Scientist: What surface does this antibody Fv cover on Replication factor A protein 3 from Sordariomycetes?

The target is: MEPISTPRVSGRYIESYINKNVMIVGKVIQVRGTEALIDADGQISINLTAQEHLTPGNACQIIGKVNTDLSIKVLTSKDLGDNVDYNVVQSVVDATQQYREMFVFDN

The starting antibody is: VH: EVQLVQSGAEVKKPGSSVKVSCKASGYTFTDYVISWVRQAPGQGLEWMGEIDPKRGDAYYAQKFQGRVTITADESTSTAYMELSSLRSEDTAVYYCARRKWGGIFILDYWGQGTLVTVSS VL: NFMLTQPHSVSESPGKTVTISCTRSSGSIDSLWLQWYQQRPGSAPTTVIYRAKYRASGVPDRFSGSIDSSSNSASLTISGLKTEDEADYYCQSIDSGPFELVFGGGTKLTVL

A model of the two together, with the target as the first chain:
Amino acid sequence: MEPISTPRVSGRYIESYINKNVMIVGKVIQVRGTEALIDADGQISINLTAQEHLTPGNACQIIGKVNTDLSIKVLTSKDLGDNVDYNVVQSVVDATQQYREMFVFDN
Amino acid sequence: EVQLVQSGAEVKKPGSSVKVSCKASGYTFTDYVISWVRQAPGQGLEWMGEIDPKRGDAYYAQKFQGRVTITADESTSTAYMELSSLRSEDTAVYYCARRKWGGIFILDYWGQGTLVTVSS
Amino acid sequence: NFMLTQPHSVSESPGKTVTISCTRSSGSIDSLWLQWYQQRPGSAPTTVIYRAKYRASGVPDRFSGSIDSSSNSASLTISGLKTEDEADYYCQSIDSGPFELVFGGGTKLTVL
């Protein structure tokens, strides 16, 4: 079975993923109705549904589709608590992006 | 064509209130937040607050909390901003502008502006 | 809470290049949420640059935007100045703490 590709992304890479599903891990800064702002190597706006319950101050994982304006329409979310090392998170993102660049063929 | 058409200019006395309307057309009204921005003569732009017309939730800049009320009527695709206890320093052009709900906070279309003059 | 500081005015001759700065007072400047608006006298603002560097539809390519992380600032650069570029220019971002839109103080561009 081919694994579903949901690349780990952050603010510095997000422009390359317009119209694609991504995984973002970041700190929840503010939630206002169905809008959330998270910090994931830059501040990113998340379009929530009524199903998500994000906690300001905690880390979260967002899987969603990147809109043309670089906001993310949520598909799923997960509360990761308040004990997440964001330097490690960014290192994993950078490594994932480096591997993608090494194997991309020009078309 | 996206348009935001505002109500006409108003002259008000200190201590009174003003209610400015902003009628939207050319798009799905509930897909966009309506923001209100004012500009005193010769001065810069100042964000006052906004409304999510889908939920009816209004949010206000701290400076205006308690004096401003922002509402929306989905059936007429119209947003309203009411500023109470008017003072002479409230003399300004008041703009409505839209932003994509959940977007990156671009005010992409603006109304023509409504001049409110507060004088005794 | 932060401020966006712009020079009050700038002036330059037609055909020349001008740069208008927008400096964020605290926290890192964020290119994803930085816009530039142009406002001609008597008119509503219109977008010229979004996400710090992209031109809005219909904006001439002589308008460009950039970020300088070392000075924590954004810049709007207008090359080949024309008299029609004479306007007020505002940068704008968002303060995610109180969830408020923040405008710079504005810069009056005079084309002499």

Colleague: Mostly strands, where hydrophobic Leu37 lies among Gln30, Arg32, Glu35, Gln43 and Ser45, with Glu15 on a nearby helix. Target residues have no prefix; H: and L: mark the heavy and light chains, each numbered sequentially. All structures and effects on binding are computed rather than measured, reflecting how a prediction model rates the interface.

Scientist: What does L:p.Trp33Phe do?

Colleague: It scores far above the start and becomes the current lead. Both rings at this framework position rest against Leu37, Gln43, Ile44 and Ser45. The smaller one may fit more comfortably, but the unchanged contacts don't explain the gain.

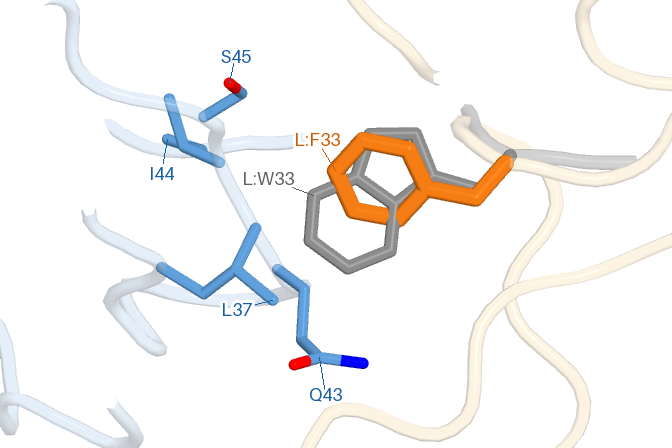
L:p.Trp33Phe beside Leu37, Gln43, Ile44 and Ser45, with the old side chain gray, the new orange and target residues blue. Only one of the repeated predictions is pictured each time, with dashes for its possible hydrogen bonds; the text goes by what most predictions agree on, which may be fewer bonds.

Scientist: And H:p.Arg55Tyr with L:p.Tyr54Glu?

Colleague: That mutant is far inferior by the score. In the current lead, H:Arg55 lies against Thr34 and L:Tyr54 hydrogen-bonds to Glu15. The mutant cannot be placed reliably, so its contacts are unknown, and neither substitution can be singled out.

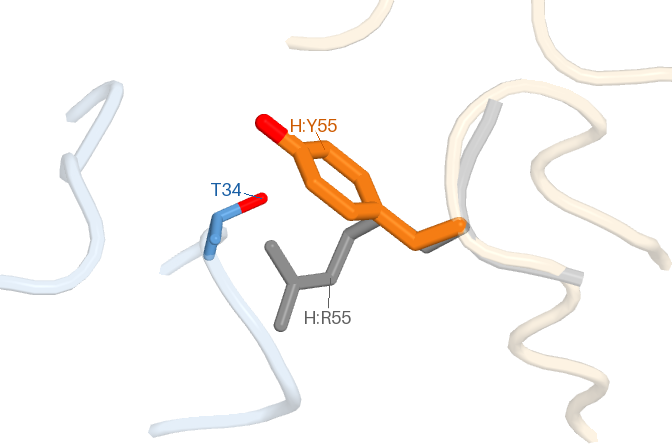
H:p.Arg55Tyr near Thr34, overlaid on the earlier pose.

Scientist: What about L:p.Ser96Tyr?

Colleague: It is predicted to bind much more weakly. This CDR-L3 serine hydrogen-bonds to Gln43. Tyrosine may be too bulky there, though no dependable pose emerges to confirm that.

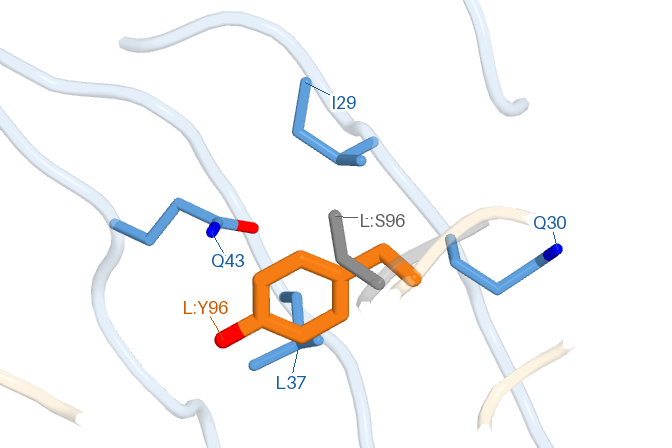
L:p.Ser96Tyr near Gln30, Leu37 and Gln43, overlaid on the earlier pose.

Scientist: How does H:p.Glu50Ile fare?

Colleague: The modelled interface deteriorates sharply. The CDR-H2 glutamate forms a salt bridge with Arg32, which isoleucine cannot do. That loss is a plausible cause, although the mutant's placement is uncertain.

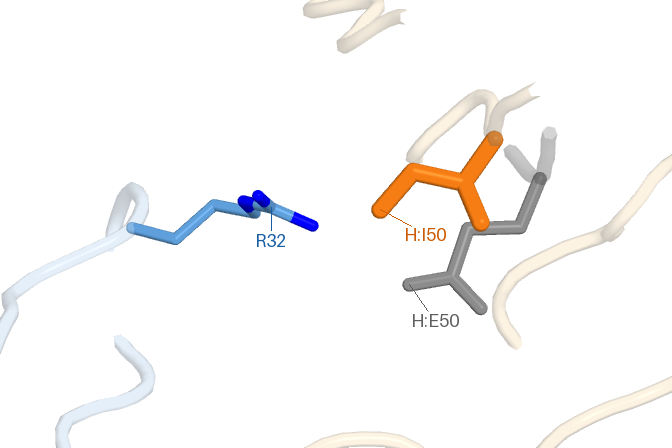
H:p.Glu50Ile beside Arg32.

Scientist: Suppose we combine H:p.Trp101Asn and L:p.Leu32Asn?

Colleague: The pair is superior by the score and is carried forward. In CDR-H3, H:Asn101 keeps tryptophan's hydrogen bond to Thr34 and contact with Glu35, but sheds its packing against Thr34 and Asn47. In CDR-L1, leucine grazes Gln43, Ile44 and Leu70, asparagine only Gln43. Small polar groups may suit these surroundings, yet bonds to Ser71, Glu15 and Gln43 disappear elsewhere, so the contacts leave the gain unexplained.

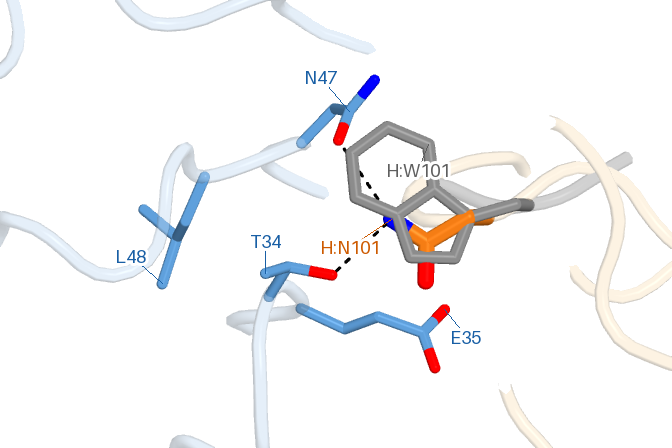
H:p.Trp101Asn with Thr34, Glu35 and Asn47.

Scientist: What does L:p.Tyr54Glu do alone?

Colleague: It scores about level with the current lead, which stays. A hydrogen bond from CDR-L2 to Glu15 gives way to neighbouring negative charges, suggesting this contact matters little.

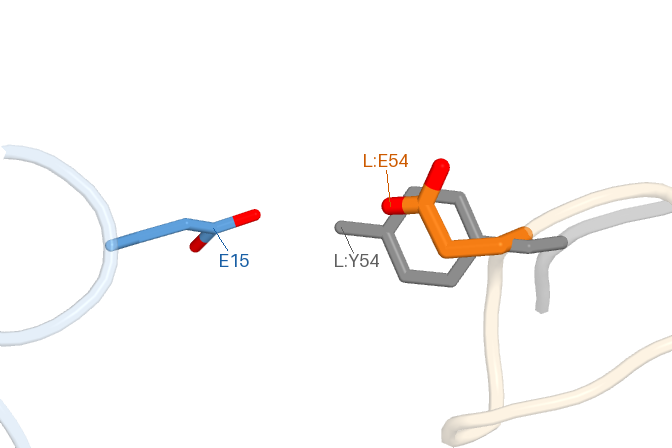
L:p.Tyr54Glu beside Glu15.

Scientist: And H:p.Glu50Gln plus L:p.Asp30Thr?

Colleague: Together they are predicted to destabilize the complex. Neutral H:Gln50 loses the Arg32 salt bridge and only brushes Glu35, while L:Thr30 gives up a faint Gln43 contact. Hydrogen bonds also shift elsewhere, but the missing charge is again a likely cause.

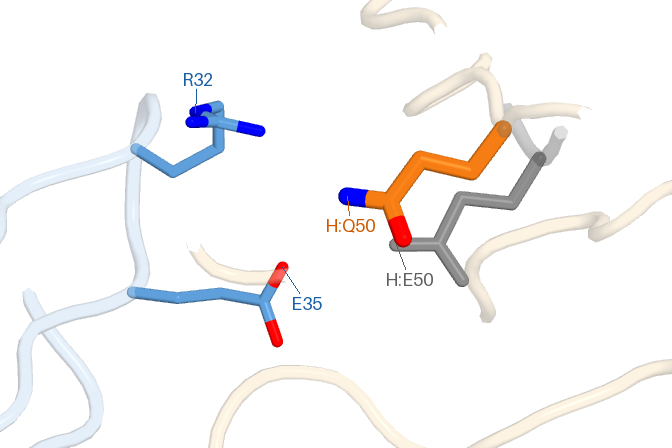
H:p.Glu50Gln with Arg32 and Glu35.

Scientist: What happens with H:p.Glu50Trp and L:p.Phe99Trp?

Colleague: This mutant scores far below the current lead. H:Trp50 merely skims Arg32, without the salt bridge. In CDR-L3, L:Trp99 extends its contacts to Val31 and Ala36 but loses the backbone hydrogen bond to Arg32, and L:Phe33 leaves Leu37. Extra bulk apparently cannot replace those interactions.

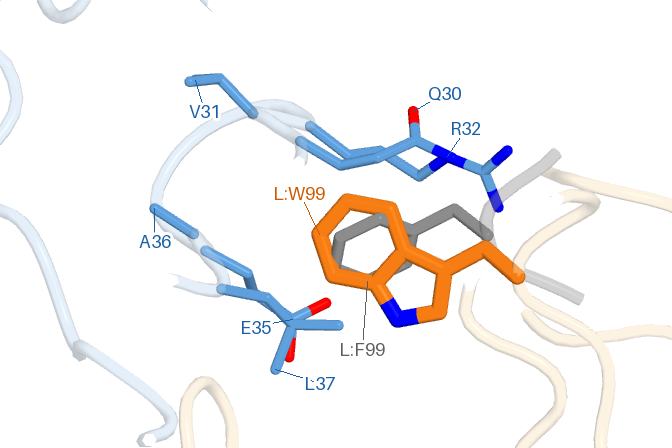
L:p.Phe99Trp among Gln30, Val31, Arg32, Glu35, Ala36 and Leu37.

Scientist: How about H:p.Arg55Ser?

Colleague: Weaker binding is predicted. Arginine reaches from CDR-H2 to Thr34 on a target loop, whereas serine, probably too short, makes no lasting contact.

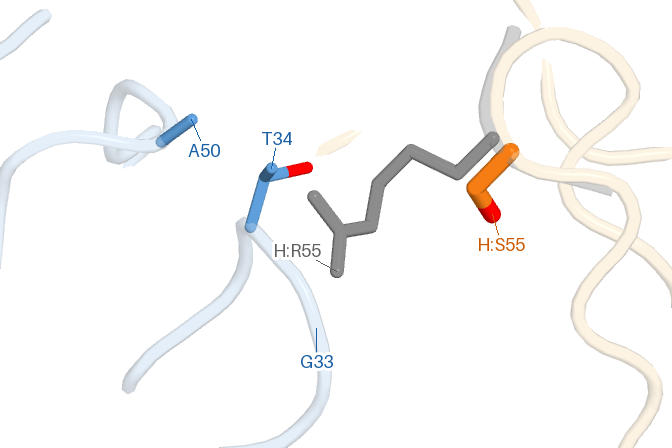
H:p.Arg55Ser near Gly33, Thr34 and Ala50.

Scientist: And H:p.Asn101His with H:p.Gly102His?

Colleague: The modelled interface deteriorates. H:His101 loses the Thr34 hydrogen bond. H:His102 reaches Asn47 and Ser71 but forfeits glycine's backbone hydrogen bonds to Glu35 and Ser45. A side chain there may keep the loop from lying close to the strands.

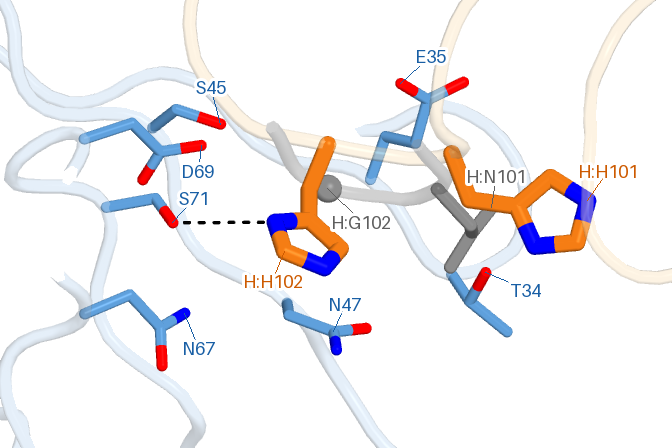
H:p.Gly102His and H:p.Asn101His near Thr34, Glu35, Ser45, Asn47 and Ser71.

Scientist: What if H:p.Asn101His accompanies L:p.Phe99Asp?

Colleague: By the score, that is far inferior. Here the histidine keeps the Thr34 hydrogen bond and adds one to Asn47. L:Asp99 gains a salt bridge to Arg32 but loses the backbone bond there, along with the ring's contacts with Glu35 and Leu37. I suspect charge is a poor exchange for that coverage, though the substitution isn't isolated.

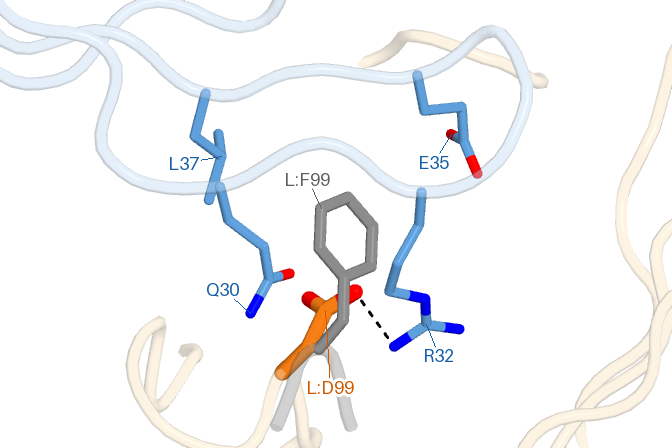
L:p.Phe99Asp with Gln30, Arg32, Glu35 and Leu37.

Scientist: How do H:p.Asn101Gln and H:p.Gly103Tyr do?

Colleague: They are predicted to destabilize the complex greatly. Glutamine preserves asparagine's contacts, while tyrosine trades glycine's backbone hydrogen bond to Ser45 for contact with Asp69. That points tentatively to the glycine substitution.

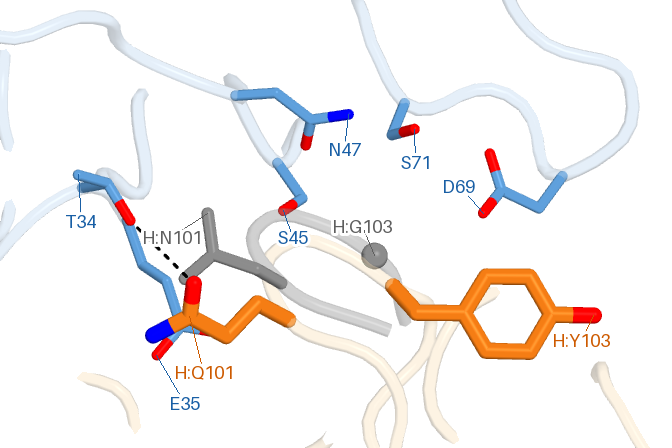
H:p.Gly103Tyr and H:p.Asn101Gln near Thr34, Glu35, Ser45 and Asp69.

Scientist: And L:p.Phe99Tyr?

Colleague: It scores far below the current lead. The ring still meets Gln30, Arg32 and Leu37, and the backbone bond survives, but contact with Glu35 goes. The site seems to accommodate even an added hydroxyl poorly.

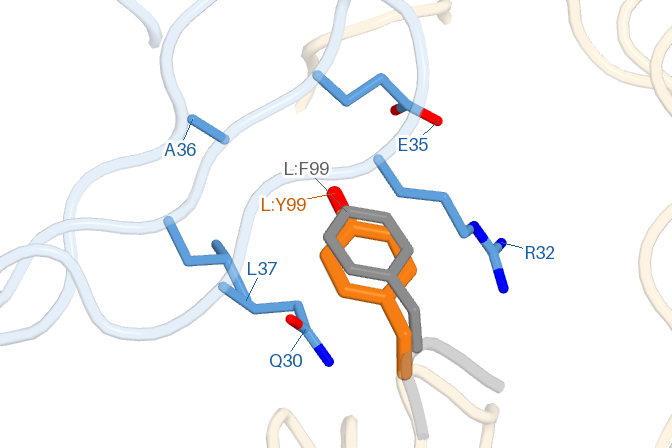
L:p.Phe99Tyr among Gln30, Arg32, Glu35 and Leu37.

Scientist: What comes of H:p.Phe29Asp with L:p.Asp30Thr?

Colleague: This mutant is predicted to bind more tightly and becomes the current lead. Neither residue at H:29, in CDR-H1, steadily touches the target, and L:Thr30 grazes Gln43 just as aspartate does. Elsewhere, H:Lys100 gains a salt bridge to Asp69. The benefit may therefore be indirect, and can't be assigned to either substitution.

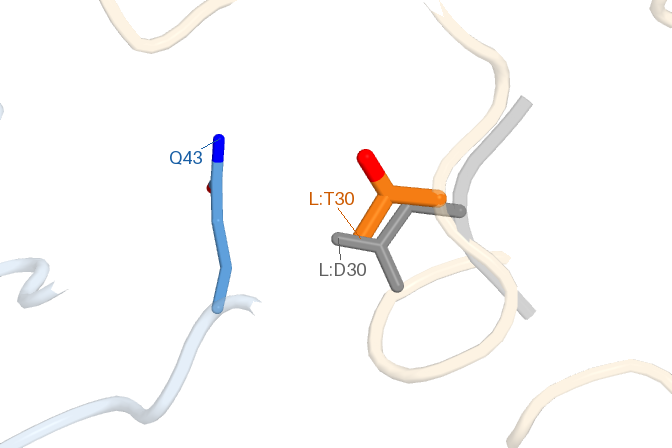
L:p.Asp30Thr beside Gln43.

Scientist: What about H:p.Tyr59Gln and L:p.Tyr54Arg?

Colleague: The modelled interface deteriorates severely. H:Gln59 still lies against Arg32, and L:Arg54 turns the Glu15 hydrogen bond into a salt bridge. However, H:Phe105 leaves Leu37, and CDR-L3 loses backbone bonds to Gln30 and Arg32. Perhaps Arg32 prefers an aromatic neighbour, or the new bridge shifts the antibody.

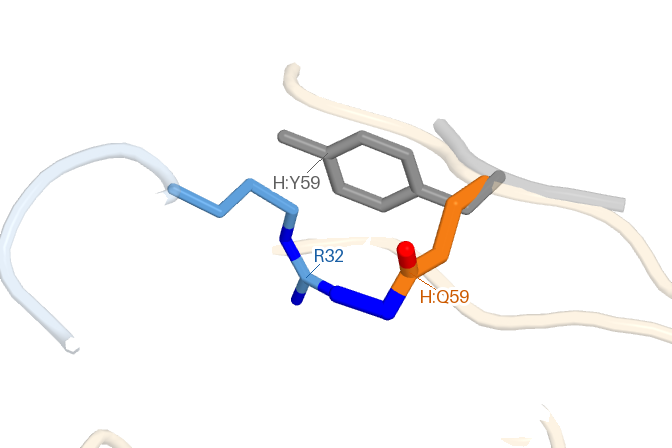
H:p.Tyr59Gln beside Arg32, with the earlier antibody overlaid on the new pose.

Scientist: And H:p.Gly102Asn with L:p.Asn32Pro?

Colleague: Predicted binding is much weaker. H:Asn102 keeps the backbone bond to Glu35 and hydrogen-bonds to Asp69, but loses Ser45. Proline cannot donate the hydrogen bond that L:Asn32 now makes to the Gln43 backbone. The H:Lys100 salt bridge and the H:Phe105 contact with Leu37 also vanish, suggesting a wider disturbance of CDR-H3.

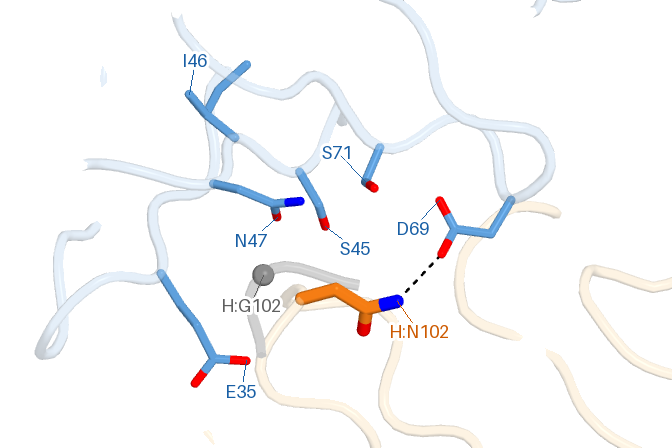
H:p.Gly102Asn near Glu35, Ser45, Asn47 and Asp69.

Scientist: How does H:p.Arg55Ser fare with L:p.Phe99Asp?

Colleague: It is far inferior by the score. The arginine touching Thr34 and the ring spanning Gln30, Arg32, Glu35 and Leu37 are both gone. Each loss may contribute, but there is no trustworthy pose to inspect.

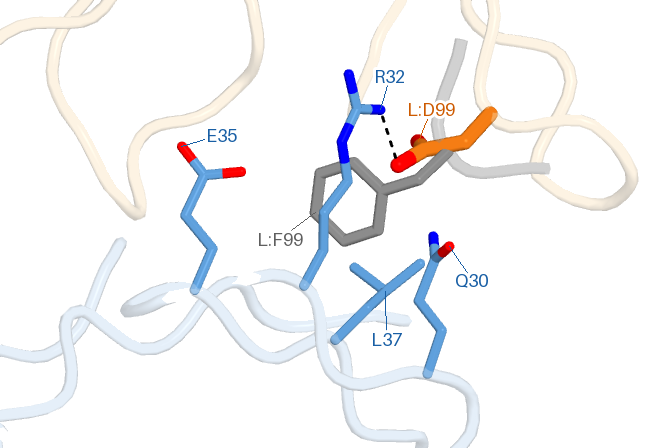
L:p.Phe99Asp near Gln30, Arg32, Glu35 and Leu37.

Scientist: Which design ranks highest overall?

Colleague: The one carrying L:p.Trp33Phe, H:p.Trp101Asn, L:p.Leu32Asn, H:p.Phe29Asp and L:p.Asp30Thr. It scores far above the start, with a confidently predicted interface.

Its sequence is: VH: EVQLVQSGAEVKKPGSSVKVSCKASGYTDTDYVISWVRQAPGQGLEWMGEIDPKRGDAYYAQKFQGRVTITADESTSTAYMELSSLRSEDTAVYYCARRKNGGIFILDYWGQGTLVTVSS VL: NFMLTQPHSVSESPGKTVTISCTRSSGSITSNFLQWYQQRPGSAPTTVIYRAKYRASGVPDRFSGSIDSSSNSASLTISGLKTEDEADYYCQSIDSGPFELVFGGGTKLTVL

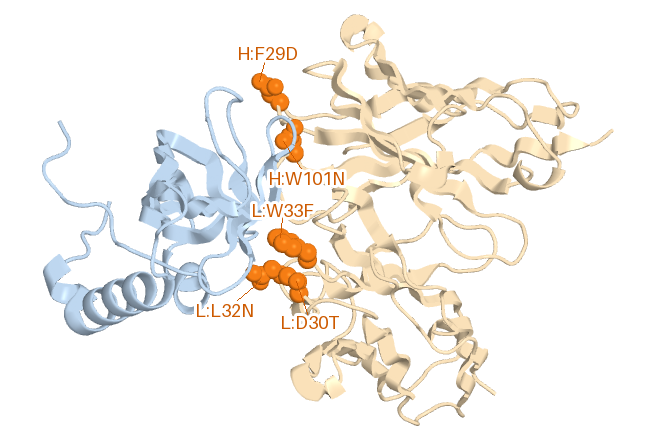
The final complex, with the target pale blue, the antibody pale orange and side chains differing from the start as orange spheres.

Scientist: So what does this target want from a binder?

Colleague: The predictions favor surrounding Arg32 with a negative charge at H:50 and aromatic rings at H:59 and L:99. Around Leu37 they favor phenylalanine at L:33 and L:99, accompanied by H:Phe105, which is never varied. Thr34 appears to suit long H:Arg55 and compact, polar H:Asn101. Glycines at H:102 and H:103 supply backbone bonds to the strands, supported by L:Asn32 at Gln43 and H:Lys100 at Asp69, though several of these preferences rest on paired substitutions.

The predictions argue against removing the H:50 charge, shortening H:Arg55, replacing L:Phe99 even with tyrosine, or adding bulk at L:96 or those glycines. They also disfavor gaining a salt bridge at the expense of close packing and backbone hydrogen bonds.